A tryptophan in an arginine-rich loop is the most distinctive residue of this site on small ribosomal subunit protein bS18 from Bradymonadales. The binder is an antibody Fv, with heavy (HC) and light (LC) chains each numbered sequentially. All structures and outcomes here are model predictions, untested by experiment.

Target: MARSKYGRINWRRRRKIDPFDENPSWRIDYKNPELLKLFLTTTGKMLPARITGLSAKNQRRLRQAILRSRQIALLPHTTHKS

Starting design: VH: QVQLVQSGAEVKKPGSSVKVSCKASGGSISDSPISWVRQAPGQGLEWMGWIFPGLDKLNYAQKFQGRVIITADESSNTAYMELNSLKSEDTAVYYCAKDRPYDSFFDLLENFTAMAIWGQGTMVTVSS VL: DIVLTQTPLSLPVSLGDQASISCRSSQSVDSNNIGSVFHWYLQKPGQSPKLLIYKVSNRASGVPDRFSGSGSGTDFTLKISRVEAEDLGVYFCSQVTLSLTITFGAGTKLELK

Co-folded model of the target and the binder:
């Protein structure tokens, strides 16, 4: 029984696969909320890099894009209520 | 082998709600998405939504937004679909279906909703 | 929303025939890798649907090699090289969007002449 603090999943695969290395046509872009949403929970919280496999560089870029997308109302802010 | 067993047939009146359960055995409901798909008599398949409990992700088809509630109880290894404000058009067989267990987040991005495991279906009849 | 148009809606065959089923998407699925996630299902009479082909061309576990899938862009095809009695039923294509929503085609009934 494996659980994580984000959605109760514990990947068995140890090798990280950064999605943006595997998909070179993808761009981390605040104007593309559909792509950004892939890396968020239902409440809008960003999934940690250990779950997504993102490099430190791409995690930082993703965080900045999400924040900017929220500032111009393309993404909703996080919800804290159940 | 993962198996999905659904709750039994139901007959409902218009305006009421139905909640269908989907219990997994031989595997976890948390390690890949569980989708709900319905099929009206003589008709095709219609996706309603999915839940991925292990990642705390949930998505509903626009048509059902506001009427459908999909949940999961990991302690009982059971997913639920509740459909509110029932109409005669909601008469259908309701299926739960699950992807193969995922090994990484990349599986989500590459193999999403390849529904490999299906429940037996639950007939819901809405009669006036 | 994406619309999947399957043709034909009914495909009468004799056993041993080659069969071909087409599915056309109203939007290109190649613009993003995730939007190219395309699956085929078979529903035999009185049964739940079963996954047949995932990610355009990959056979699900237990699916005979007489089934093959292909396609890109808006056009996808399922082929059966030699139809057997157990292959009869309704075939559904399915597409997953970048927003992780799912659409099914209307289905193609493969039936004996």
């Amino acid at each position: 029984m494996a659980r994580s603090k984000y959605g109760r999943i514990n990947w068995r695969r140890r090798r990280k696969i950064d999605p943006f290395d595997e998909n070179p046509s993808w761009r981390i872009d605040y104007k593309n909320p559909e792509l950004l949403k892939l890396f968020l929970t239902t409440t809008g919280k960003m999934l940690p890099a250990r779950i997504t496999g993102l490099s430190a560089k791409n995690q930082r870029r993703l965080r900045q894009a999400i924040l900017r997308s929220r500032q111009i109302a393309l993404l909703p802010h996080t919800t804290h209520k159940s | 082998q993962v198996q999905l067993v659904q709750s039994g047939a139901e007959v409902k009146k218009p305006g009421s709600s139905v909640k269908v359960s989907c219990k997994a055995s031989g595997g976890s409901i948390s390690d890949s998405p569980i989708s709900w798909v319905r099929q009206a008599p003589g008709q095709g398949l219609e996706w309603m939504g999915w839940i991925f409990p292990g990642l705390d992700k949930l998505n509903y088809a626009q048509k059902f937004q506001g009427r459908v509630i999909i949940t999961a109880d990991e302690s009982s290894n059971t997913a639920y679909m509740e459909l509110n404000s029932l109409k005669s058009e909601d008469t259908a067989v309701y299926y739960c279906a699950k992807d193969r267990p995922y090994d990484s987040f990349f599986d989500l991005l590459e193999n999403f909703t390849a529904m490999a495991i299906w429940g037996q279906g639950t007939m819901v009849t809405v009669s006036s | 929303d994406i619309v999947l148009t399957q043709t034909p809606l009914s495909l009468p065959v004799s056993l041993g025939d080659q069969a071909s089923i087409s599915c056309r998407s109203s939007q290109s699925v190649d613009s993003n890798n995730i939007g190219s996630v395309f699956h085929w299902y078979l529903q035999k009479p009185g049964q739940s649907p079963k996954l047949l082909i995932y990610k355009v061309s990959n056979r699900a576990s237990g699916v005979p090699d007489r089934f093959s899938g292909s396609g890109s862009g808006t056009d996808f095809t399922l082929k059966i090289s030699r139809v057997e009695a157990e292959d009869l039923g309704v075939y559904f294509c399915s597409q997953v969007t970048l927003s992780l929503t799912i659409t099914f085609g209307a289905g193609t009934k493969l039936e004996l002449k």

HC CDR-H2 lies along target Ile9 and the stretch from Lys37 to Thr42. CDR-H3 reaches that tryptophan, Trp11, and joins the LC around target Trp26 and Leu38. Each variant is compared with the working design, the best so far.

## Variant 1: HC 54 and 103

HC p.Gly54Lys + p.Asp103Tyr is predicted to be a neutral change. In CDR-H2, the backbone hydrogen bond from Gly54 to target Ile9 disappears, and the lysine sits near the like charge of target Arg8. In CDR-H3, Tyr103 forms a backbone hydrogen bond with target Trp11, which aspartate only brushes. Gain and loss may cancel, and the starting design stays.

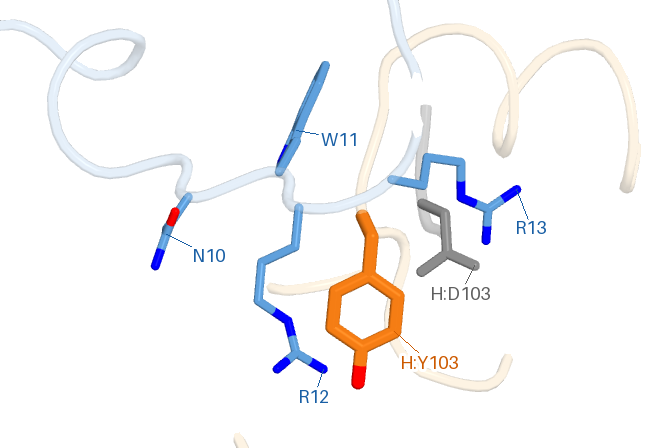
HC p.Asp103Tyr near target Trp11, Arg12 and Arg13, with the old side chain gray, the new one orange and target residues blue. Each close-up shows one of several predicted models, with close polar atoms joined by dashes; the text follows the consensus of the predictions, so the two can differ.

## Variant 2: HC 55, LC 100

Relative to the working design, HC p.Leu55Phe + LC p.Leu100Val seems to disfavor complex formation and is dropped. The ring at HC 55 trades target Ile9 for Trp11 and Ile51, while the shorter valine in CDR-L3 hardly reaches target Leu38. Either lost hydrophobic contact could be responsible.

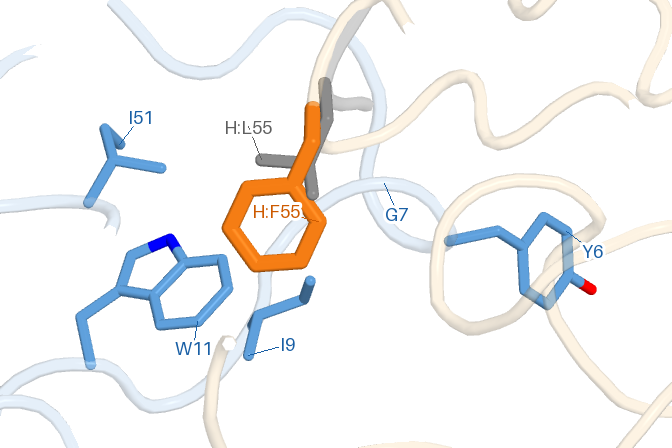
HC p.Leu55Phe with target Ile9, Trp11 and Ile51.

## Variant 3: HC 54, LC 32

With HC p.Gly54Leu + LC p.Asn32Gly, predicted affinity is maintained. Leu54 rests against target Ile9 and Trp11, perhaps compensating for the lost backbone hydrogen bond. LC Asn32, in CDR-L1, has only a glancing contact with target Trp26 to lose. Neither mutation is kept.

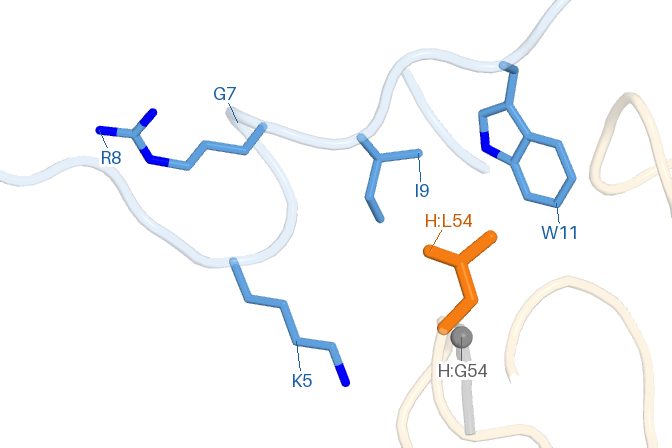
HC p.Gly54Leu with target Arg8, Ile9 and Trp11.

## Variant 4: HC 105 and 106

HC p.Phe105Gln + p.Phe106Trp is a large predicted setback and is discarded. In the working design, Phe105 nestles among target Trp11, Phe39, Leu47 and Thr52, and Phe106 lies against target Glu22. The variant cannot be placed reliably. A polar amide plausibly suits that hydrophobic pocket poorly, though the bulkier tryptophan may contribute.

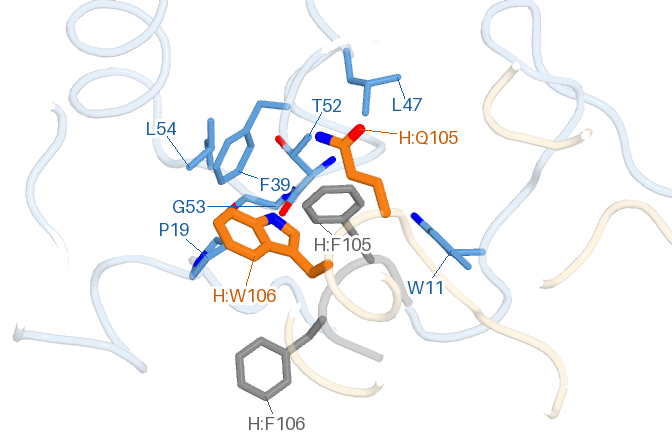
HC p.Phe105Gln + p.Phe106Trp overlaid on the earlier pose, near target Trp11, Pro19, Phe39 and Leu47.

## Variant 5: HC 54, LC 33

HC p.Gly54Ser + LC p.Asn33Arg seems to leave modelled complex formation unaffected, so the working design stands. Ser54 loses the bond to target Ile9 and only grazes Trp11, suggesting that this bond is dispensable. LC 33 swaps a faint contact with target Trp26 for one with Asn23.

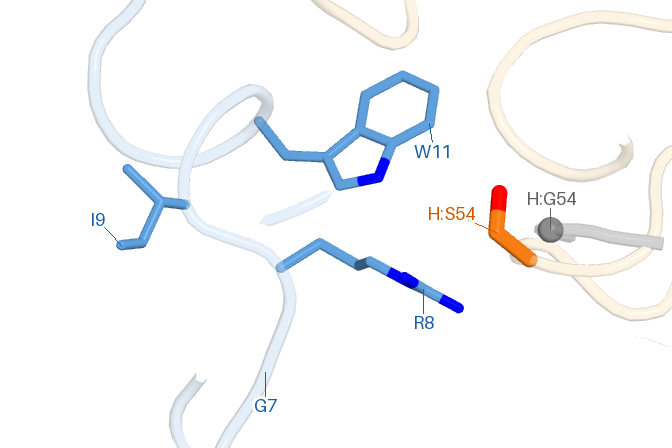
HC p.Gly54Ser near target Ile9 and Trp11.

## Variant 6: HC 58, LC 33

Under HC p.Leu58Ile + LC p.Asn33Gly, expected affinity holds steady. Ile58, in CDR-H2, retains the hydrogen bond to target Thr42, which uses backbone and so need not depend on leucine. LC Gly33 remains marginal, skimming target Ser25 and Trp26. Neither is adopted.

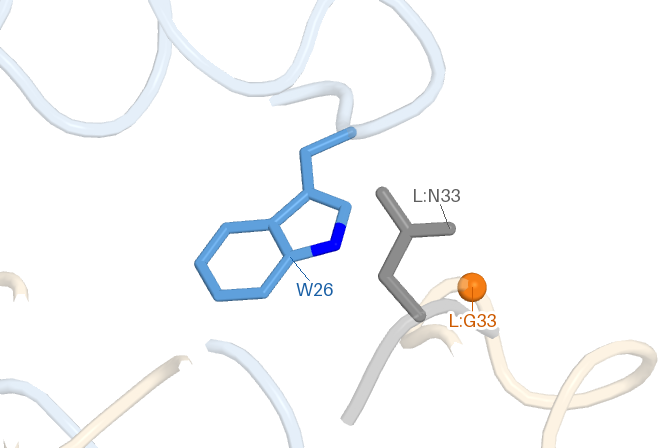
LC p.Asn33Gly near target Trp26, with the old binder overlaid on the new pose.

## Variant 7: HC 55 and 105

HC p.Leu55Ala + p.Phe105Leu is a predicted setback and is set aside. Ala55 loses target Ile9 and scarcely reaches Leu47. Leu105 keeps target Phe39 and gains Leu38 but gives up Trp11, Leu47 and Thr52, and the binder shifts position. Hydrophobic character alone seems insufficient; size and shape probably matter at one or both positions.

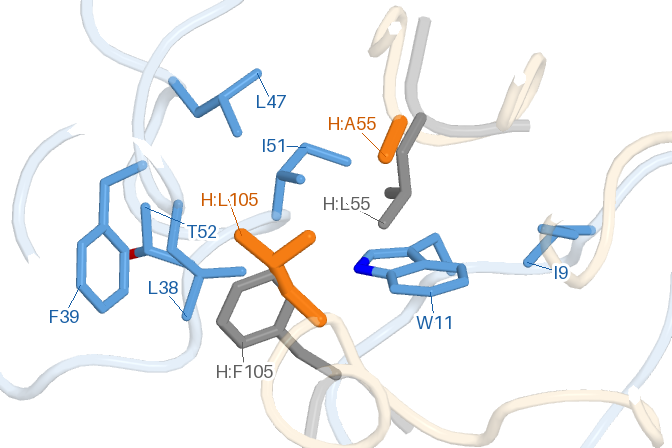
HC p.Leu55Ala + p.Phe105Leu with target Ile9, Trp11, Leu38, Phe39 and Leu47.

## Variant 8: HC 58, LC 33

HC p.Leu58Tyr + LC p.Asn33Ala appears to make no difference to modelled complex formation and is not retained. Tyr58 keeps the backbone bond to target Thr42 and also leans against that residue, without evident benefit. LC Ala33 only brushes target Trp26, Leu35 and Leu38. Both positions look tolerant.

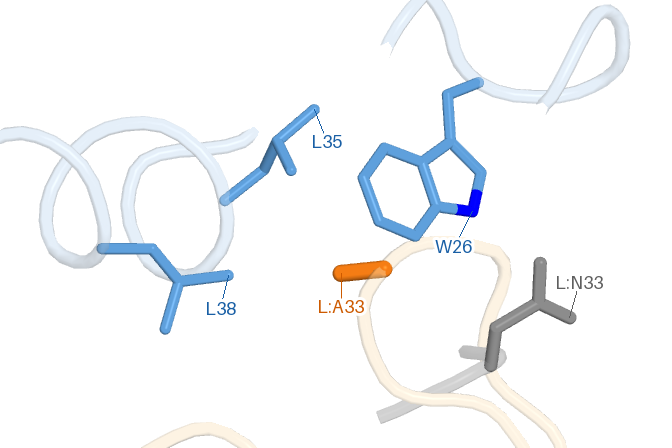
LC p.Asn33Ala near target Trp26, Leu35 and Leu38, with the old binder overlaid on the new pose.

## Variant 9: HC 30 and 55

With HC p.Ser30Ile + p.Leu55Phe, predicted affinity worsens, and the working design stays. Ile30, in CDR-H1, lies against target Arg8, whereas serine only grazes Ile9. Phe55 again leaves target Ile9 for Trp11 and Ile51. Its recurrence in a poorer variant makes phenylalanine the likelier cause, although it is never tried alone.

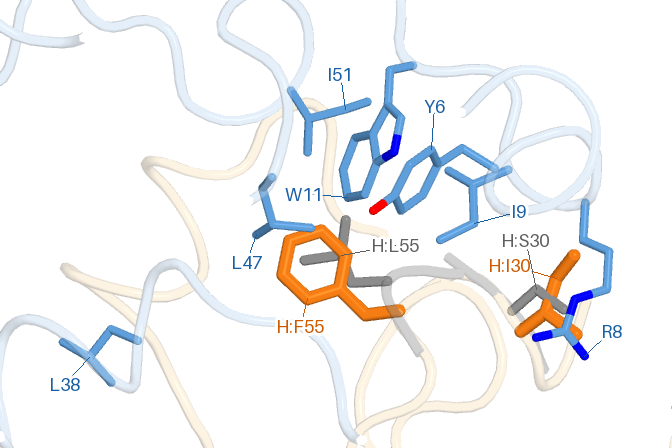
HC p.Ser30Ile + p.Leu55Phe with target Arg8, Ile9, Trp11 and Ile51.

## Variant 10: HC 53 and 109

HC p.Pro53Thr + p.Leu109Ile comes out neutral in the prediction and is not kept. Neither proline nor threonine at HC 53 engages the target steadily. In CDR-H3, Ile109 retains target Pro19 and Trp26 but releases Leu38. A similarly sized aliphatic side chain apparently serves about as well here.

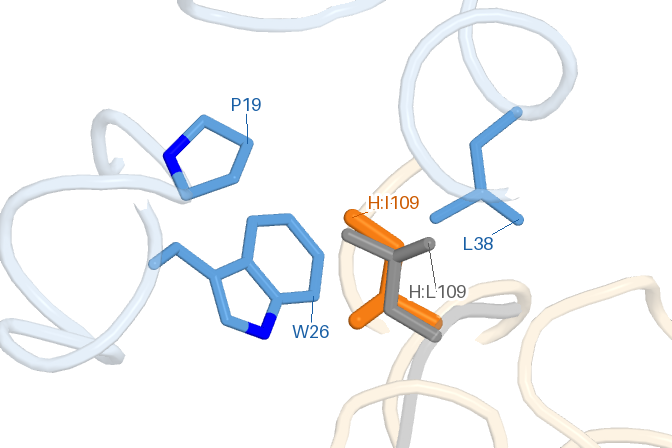
HC p.Leu109Ile with target Pro19, Trp26 and Leu38.

## Variant 11: HC 57, LC 33

HC p.Lys57Phe + LC p.Asn33Thr seems to strongly disfavor modelled complex formation and is discarded. Lys57, in CDR-H2, hydrogen-bonds to the backbone of target Lys37, Leu38 and Leu40, where a helix ends. An ammonium group suits the exposed carbonyls of such a site, and a phenyl ring cannot donate those bonds. No reliable pose emerges, but the tolerance of LC 33 elsewhere points toward the lost lysine.

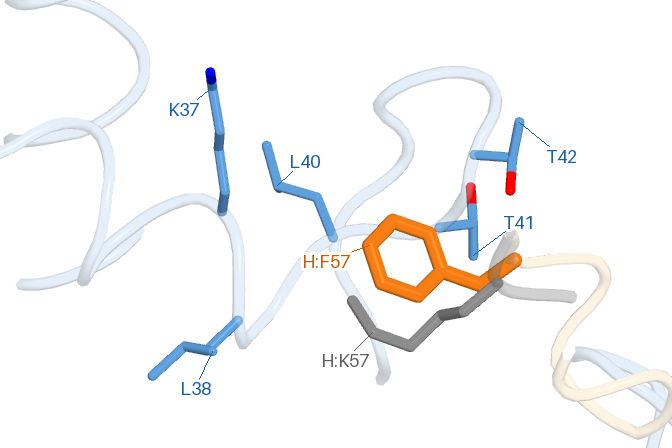
HC p.Lys57Phe overlaid on the earlier pose, near target Lys37, Leu38 and Leu40.

## Variant 12: HC 32 and 101

With HC p.Ser32Asn + p.Pro101Asp, predicted affinity improves, and this becomes the working design. Neither position, in CDR-H1 and CDR-H3 respectively, holds a steady target contact before or after. Nearby, HC Leu108 now meets target Trp11. Altered loop shape or added negative charge facing a basic target might help, but direct contacts do not explain the gain.

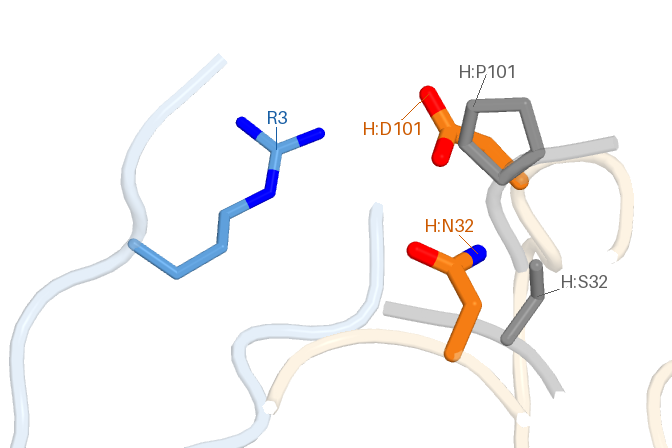
HC p.Ser32Asn + p.Pro101Asp with target Arg3.

## Variant 13: HC 111, LC 30

HC p.Asn111Tyr + LC p.Asp30Ser is a computed setback and is dropped. These CDR-H3 and CDR-L1 positions lack steady target contacts in either design. HC Leu108 loses target Trp11, while HC Asp56 gains a salt bridge to target Lys81. Any effect is probably indirect, perhaps through loop shape or the removed negative charge.

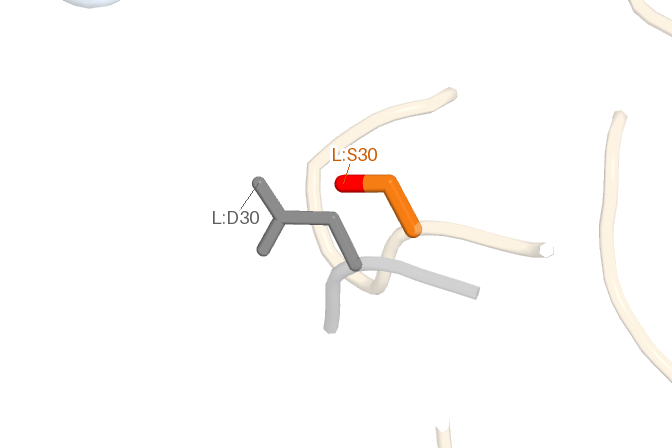
LC p.Asp30Ser, with no target residue close enough to draw.

## Variant 14: HC 106, LC 34

Relative to the working design, HC p.Phe106Val + LC p.Ile34Pro seems to favor complex formation, and both mutations are carried forward. Val106 keeps the contacts that phenylalanine now makes with target Ile17, Pro19 and Glu22. In CDR-L1, Ile34 lies against only target Trp26 at this stage, whereas Pro34 also reaches Leu35 and Leu38. New hydrogen bonds join HC Glu110 to target Asn23 and LC Ser31 to target Ser25. Proline may fit this hydrophobic patch while stiffening its loop, though the credit belongs to the pair.

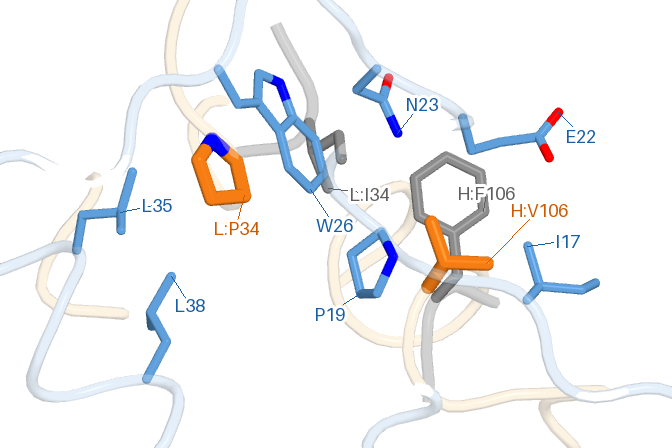
HC p.Phe106Val + LC p.Ile34Pro with target Ile17, Pro19, Glu22, Trp26, Leu35 and Leu38.

## Variant 15: LC 32 and 34

With LC p.Asn32Gly + p.Pro34Ile, expected affinity falls, so the working design stands. Ile34 holds target Trp26 and Leu38 but loses Leu35, and LC Asn33 loses a hydrogen bond to target Asn32. Gly32 gives up only faint contacts with target Ser25, Trp26 and Arg27. This supports a role for proline, although glycine could also loosen the loop.

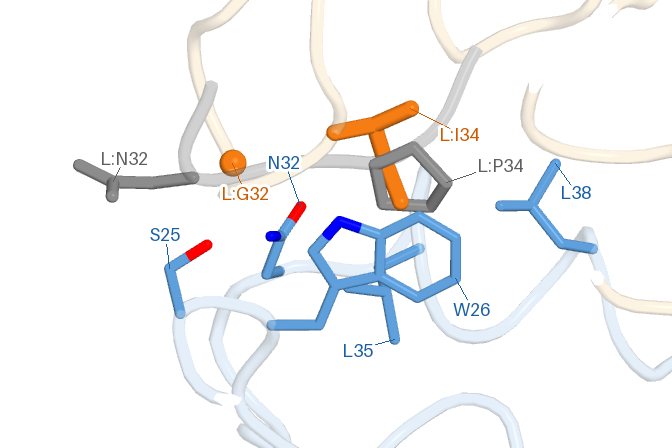
LC p.Asn32Gly + p.Pro34Ile with target Trp26, Asn32, Leu35 and Leu38.

## What the target asks of a binder

The best design is variant 14, carrying HC p.Ser32Asn + p.Pro101Asp + p.Phe106Val and LC p.Ile34Pro. It is predicted to bind far better than the starting design, through a confidently modelled interface.

Final design: VH: QVQLVQSGAEVKKPGSSVKVSCKASGGSISDNPISWVRQAPGQGLEWMGWIFPGLDKLNYAQKFQGRVIITADESSNTAYMELNSLKSEDTAVYYCAKDRDYDSFVDLLENFTAMAIWGQGTMVTVSS VL: DIVLTQTPLSLPVSLGDQASISCRSSQSVDSNNPGSVFHWYLQKPGQSPKLLIYKVSNRASGVPDRFSGSGSGTDFTLKISRVEAEDLGVYFCSQVTLSLTITFGAGTKLELK

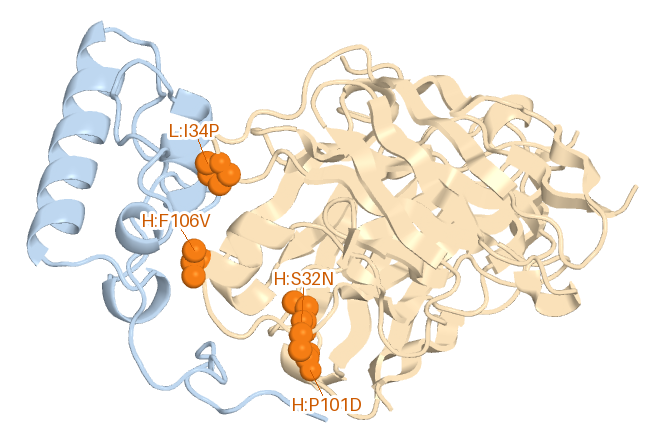
The final complex, with the target pale blue, the binder pale orange and side chains that differ from the start as orange spheres.

The predictions favor an aromatic ring at HC 105, among target Trp11, Phe39, Leu47 and Thr52, and a lysine at HC 57 to bond with the backbone of target Lys37, Leu38 and Leu40. HC 56 and 58 add backbone hydrogen bonds at target Thr42, and HC 55 appears best as leucine beside target Ile9.

Around target Trp26, Leu35 and Leu38, they favor compact hydrophobic side chains: proline at LC 34, leucine at LC 100, and leucine or isoleucine at HC 109. Valine suffices at HC 106, and the Asn32 and Asp101 pair in the HC is worth keeping. HC 54, HC 58 and LC 33 accept varied side chains.

Since every mutation comes paired, the cautions remain inferences: avoid a polar or smaller residue at HC 105, a ring or alanine at HC 55, and the loss of hydrogen-bond donors at HC 57.